The target is the probable endolytic peptidoglycan transglycosylase RlpA from Bacteroidota.

Target sequence: MKNIFLMLFIAMLFACSPKVSQTGKASFYGDKFNGRKTASGVTFRNSKKIAAHKTLPFGTKVKVTNLANGKSTKVVIQDRGPHVAGRIIDLSKKSARKIGMIDQGIGNVKIEYKKQK

Starting minibinder: SKKKAKRVKKVAKAVKKAEKAVGGSKKDLQKALKELAKQIDKAVEEEDLAPYGKDLDFAVEMMKKLAKDPDASEQSLELQQELVKAAKQVIEAQ

Modelled complex:
Amino acid sequence: MKNIFLMLFIAMLFACSPKVSQTGKASFYGDKFNGRKTASGVTFRNSKKIAAHKTLPFGTKVKVTNLANGKSTKVVIQDRGPHVAGRIIDLSKKSARKIGMIDQGIGNVKIEYKKQK
Amino acid sequence: SKKKAKRVKKVAKAVKKAEKAVGGSKKDLQKALKELAKQIDKAVEEEDLAPYGKDLDFAVEMMKKLAKDPDASEQSLELQQELVKAAKQVIEAQ
């Protein structure tokens, strides 16, 4: 008799990519960076959902949640930084606006992404 | 370069003044933030804070906003502290 419960349990574990979360402070790019190349080589626009992270691979999709209001948005890592202690991500203004962070200037966030490799 | 070192020192001086103005009178705070934003803007434009200048661009925009806001004393103390903290950390990394 095959152990179908064990096989289904194992298959379920392999079908879900583990997610990683990180909390810290976020800020946003100023408009003087519009038109500049990011570390990935794309042209930065505050009108796009682009973000900076110190180490995540470029192209990583990240869900960012503003802990003060529970609003979230999805961004793509295309740049490096920030290098200031306690700050884990810099957002385009479009992304920061979607989570209600523009007037705060800096906010406490949770980021979530699929584990890389 | 000697020009880069002088510009970094000007930013550092403005950071100290802003740090003392945090939580103080609106007039003193707004004056200190206007000057700090000016010095950071100039240093970033000349790339004297590389590689960390990008880390402060949001701070310049928020400092300019606070410096012009008639209700700046109603801004959270946390924002003032974070703006000054970010500038201090960048200067200390130079």

All structures and outcomes here come from computation, and none has been measured in an experiment.

We begin with D55A and E82G together. Predicted binding strength is lower than for the starting design, our first reference. In that design, the binder's Asp55 lies against the target's Pro82, His83 and Val84 and forms a salt bridge with Arg87, while its Glu82 pairs with the target's Lys25. Alanine and glycine cannot form such bridges. The variant cannot be placed reliably on the target, and we cannot separate the effects of the two changes.

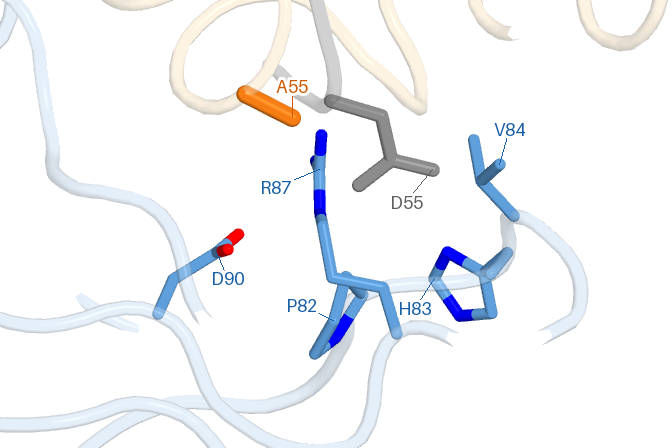
D55A, overlaid on the earlier pose near the target's His83, Val84 and Arg87, with the old side chain gray, the new one orange and target residues blue. The close-ups each come from a single predicted structure, whose polar contacts are dashed; a bond that most other predictions lack is treated as absent in the text.

According to the prediction, the A86L variant binds better than the reference. Ala86, in the binder's fourth helix, only grazes the target's Val84 and Arg87. The longer leucine rests against Val84, and the binder's Pro51 and Leu79 now reach the target's His83 and Ile106. This added packing probably outweighs the contacts lost by the binder's Asp55 and Met62. A86L is carried forward.

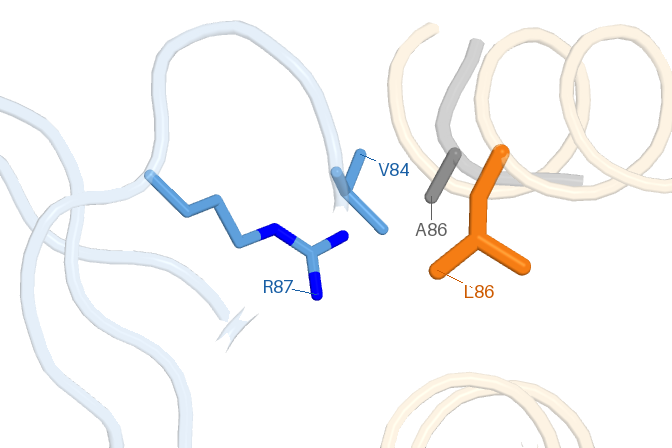
A86L beside the target's Val84 and Arg87.

Next is E78W, and predicted affinity is roughly maintained. The binder's Glu78 forms a salt bridge with the target's Lys25, whereas tryptophan merely brushes Gln104 and Ile106. The bridge therefore seems dispensable, and the large ring finds little to hold. The reference stays.

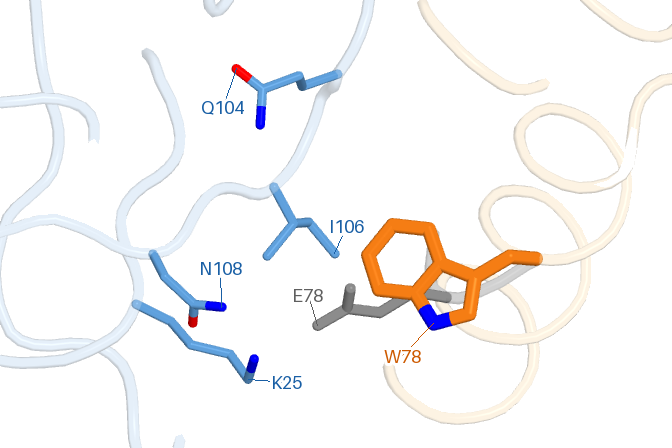
E78W near the target's Lys25, Gln104 and Ile106.

Modelled binding for the Q89K variant is far weaker than for the reference. Gln89, in the binder's fourth helix, hydrogen bonds to the target backbone at His83 and Ala85 and touches Val84. Lysine makes no lasting contact. An amide can both donate and accept hydrogen bonds, which may suit this loop better than a flexible, charged donor. Gln89 is kept.

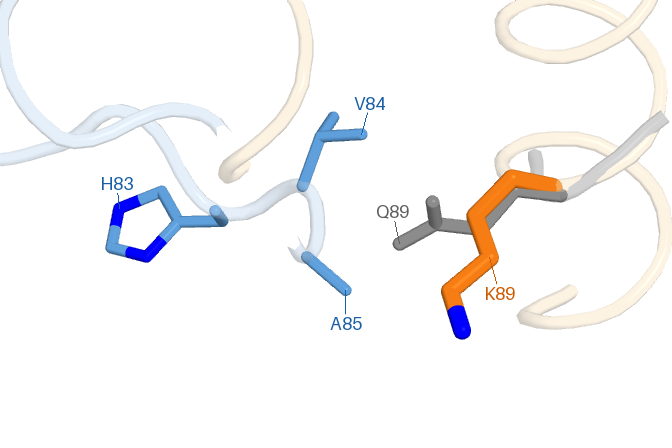
Q89K beside the target's His83, Val84 and Ala85.

The variant with P51Y and G53E is predicted to bind better than the reference. In a binder loop, Tyr51 keeps proline's contact with the target's His83 and adds a hydrogen bond to it. In the third helix, Gly53 has no steady partner, but glutamate bridges to the target's Lys32 and Arg36 and leans on Phe33. Either change could contribute, and both enter the reference.

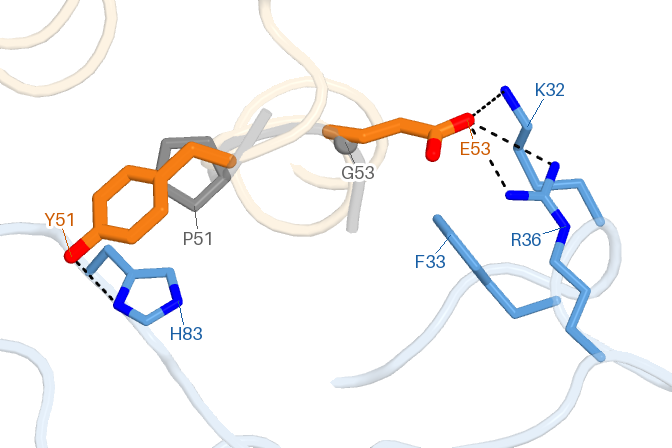
P51Y and G53E with the target's Lys32, Phe33, Arg36 and His83.

With Y51M and K54Y, computed affinity falls sharply. Methionine loses hold of the target's His83. The binder's Lys54 lies along the target's Tyr29 and Phe33, pairs with Asp90 and hydrogen bonds to the Arg80 backbone, and tyrosine retains only the Phe33 contact. Both losses may matter, and neither change is kept.

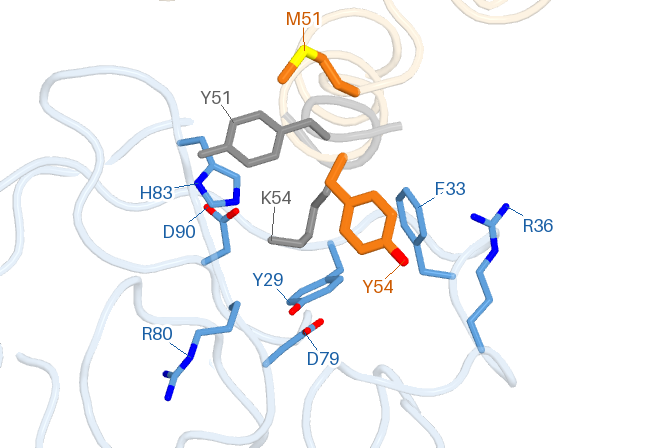
Y51M and K54Y among the target's Tyr29, Phe33, Arg80, His83 and Asp90.

Binding strength for the E53Q variant seems lower in the model than for the reference. Glutamine has nearly the shape of glutamate but no charge. It loses the salt bridges to the target's Lys32 and Arg36 and only skims Phe33 and Arg36, suggesting that the charge is what helps. Glu53 stays.

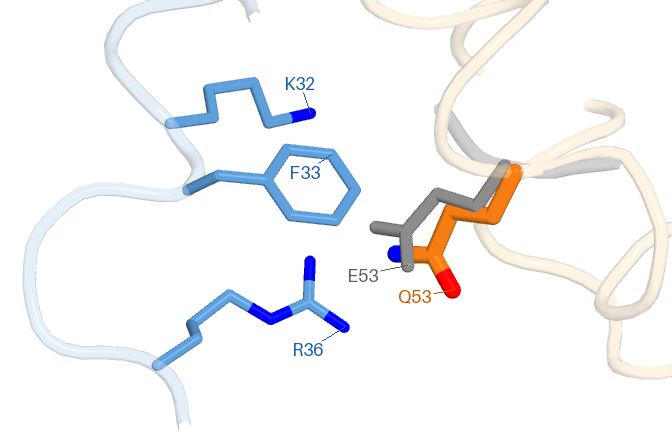
E53Q facing the target's Lys32, Phe33 and Arg36.

According to the prediction, E53R also binds worse than the reference. Arginine keeps the contact with the target's Phe33, but gives up both bridges and brings a positive charge close to Arg36. This again points to a preference for an acid, and the change is dropped.

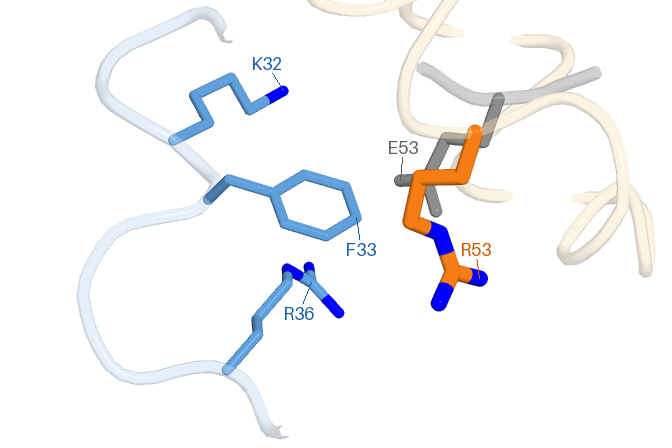
E53R facing the target's Lys32, Phe33 and Arg36.

Now take Y51L, for which predicted affinity is much reduced. Leucine still sits against the target's His83 but cannot hydrogen bond to it. Losing that bond, or the flat aromatic ring, is a plausible cause. The reference keeps Tyr51.

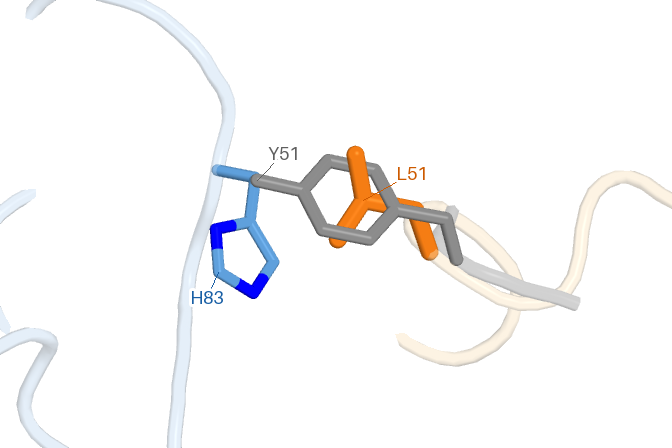
Y51L beside the target's His83.

Computed binding strength for the L86D variant is higher than for the reference. Aspartate preserves the contact with the target's Val84 and adds a salt bridge to Arg87, which loses its bridge to the binder's Asp55. The binder's Lys85 and Gln89 also gain hydrogen bonds to the target backbone at Ala85 and His83. An acid appears well suited to this spot, where a nonpolar side chain adjoins a basic one. L86D is carried forward.

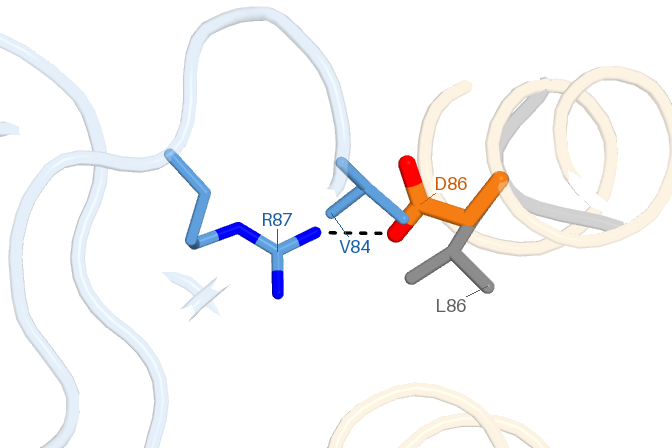
L86D beside the target's Val84 and Arg87.

The F58I variant is expected to bind worse than the new reference. Phe58, in the binder's third helix, spans the target's Ser27, Phe28, Gly105 and Ile106. Isoleucine reaches Ser27 and Phe28 only, so it is probably too small to cover the patch. Phe58 is retained.

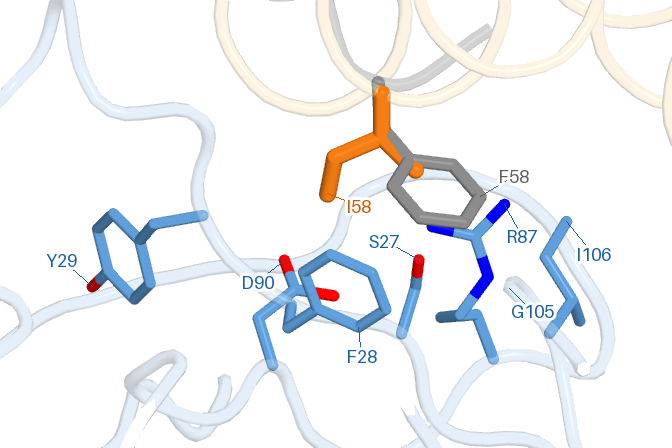
F58I near the target's Ser27, Phe28, Gly105 and Ile106.

Combining Y51N with K54N worsens predicted affinity. Asn51 hardly reaches the target's His83. Asn54 still meets the target's Tyr29 and Phe33 and hydrogen bonds to Asp90, but lacks lysine's salt bridges to Asp79 and Asp90 and its bond to the Arg80 backbone. Shorter reach and lost charge may both contribute. The reference stands.

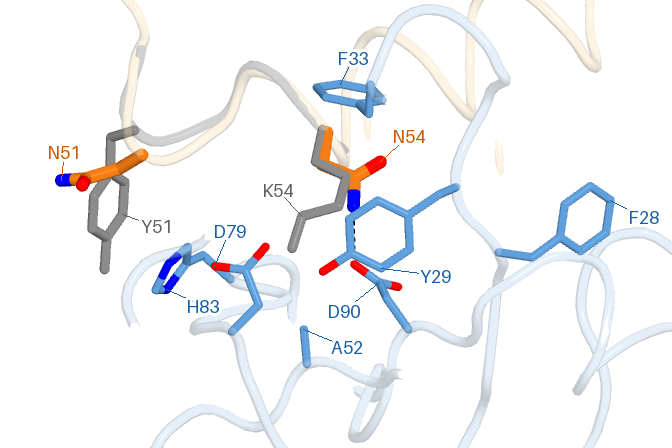
Y51N and K54N among the target's Tyr29, Phe33, Asp79, His83 and Asp90.

For F58S with L79E, modelled binding is far weaker than for the reference. Serine hydrogen bonds to the target's Ser27 and touches Phe28, but loses Gly105 and Ile106. In the binder's fourth helix, Leu79 rests on the target's Ile106, while glutamate only grazes Gln104. Both changes strip nonpolar contact from the same patch, a likely reason for the drop, and both are discarded.

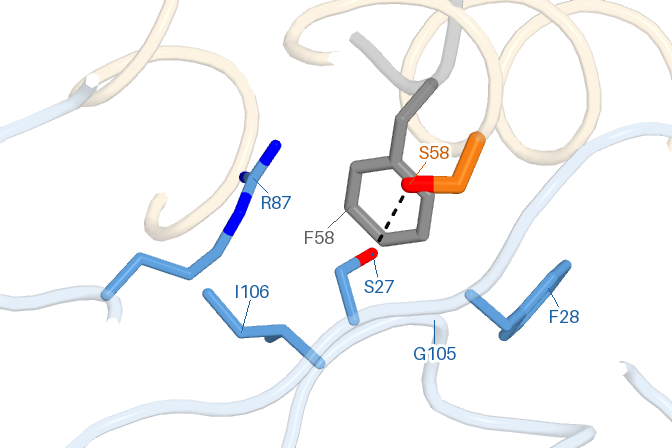
F58S near the target's Ser27, Phe28, Gly105 and Ile106.

According to the prediction, L79N alone binds much worse than the reference. Asparagine, like glutamate, leaves the target's Ile106 and just brushes Gln104. The binder's Phe58 and Met62 also lose contact with the target's Ser27 and Phe28, so nonpolar Leu79 may help seat its neighbours. It stays.

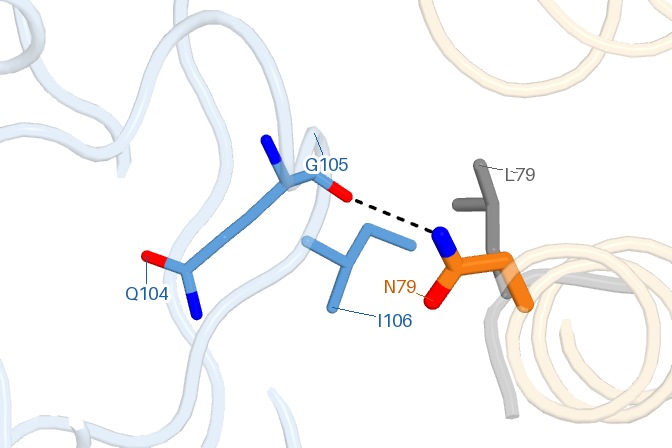
L79N near the target's Gln104, Gly105 and Ile106.

With Y51V and D86G, predicted affinity is about the same. Valine touches the target's His83 without a hydrogen bond, and glycine loses the bridge to Arg87 and most contact with Val84. These losses do not explain a level result, especially after Y51L. New contacts from the binder's Ser73 and Gln75 around the target's Asp103 and Gln104 may compensate. The reference is unchanged.

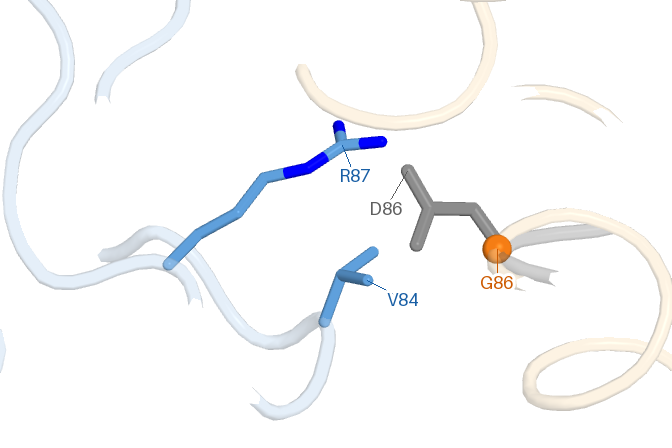
D86G beside the target's Val84 and Arg87.

Binding strength for the F58V variant is predicted to be far below that of the reference. Valine makes only glancing contact with the target's Ser27, Phe28, Arg87 and Gly105. It is smaller than isoleucine and fares worse, which supports the idea that this site needs bulk. The change is not kept.

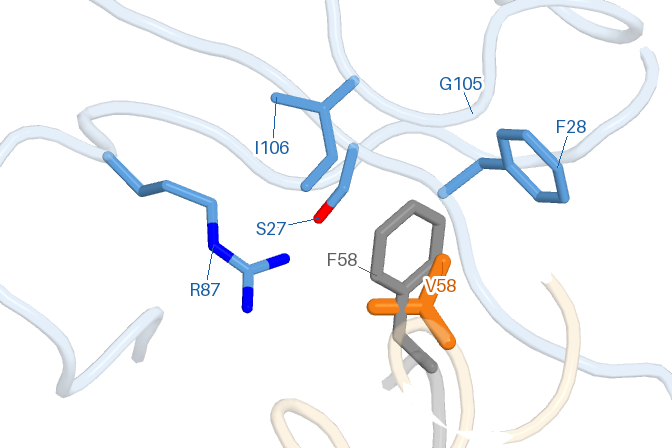
F58V near the target's Ser27, Phe28, Arg87 and Gly105.

The best design overall is the reference established by L86D. It differs from the start by P51Y, G53E and A86D, and is predicted to bind far better, with a confidently modelled interface.

Final design: SKKKAKRVKKVAKAVKKAEKAVGGSKKDLQKALKELAKQIDKAVEEEDLAYYEKDLDFAVEMMKKLAKDPDASEQSLELQQELVKDAKQVIEAQ

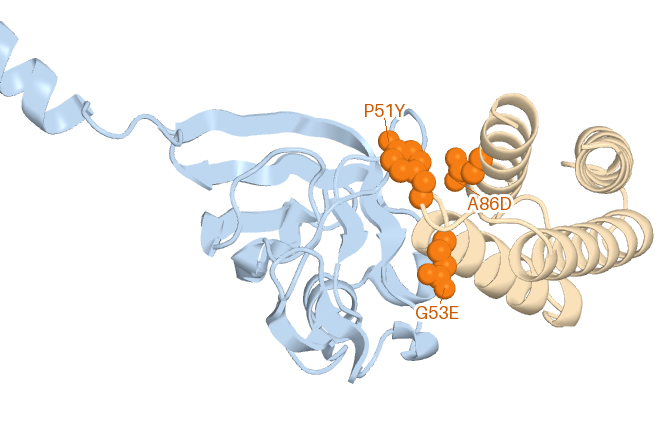
The final complex, with the target pale blue, the binder pale orange and the side chains that differ from the start as orange spheres.

The predictions favor a binder that covers the target's Phe28 and Ile106 with large nonpolar side chains, here Phe58 and Leu79, and matches the surrounding charges. An acid at binder position 53 suits the target's Lys32 and Arg36, and another at position 86 suits Arg87. The binder's Lys54 complements the target's Asp79 and Asp90, while its Asp55 and Glu82 add further contacts, although these three are only ever changed alongside another residue. Along the target loop from His83 to Ala85, the predictions favor hydrogen bonding from the binder's Tyr51 and Gln89.

They disfavor smaller side chains at binder position 58, polar ones at 79, a neutral or positive residue at 53 and lysine at 89. Replacing Tyr51 is usually costly, with valine alongside D86G the exception, while added bulk at position 78 brings no predicted gain.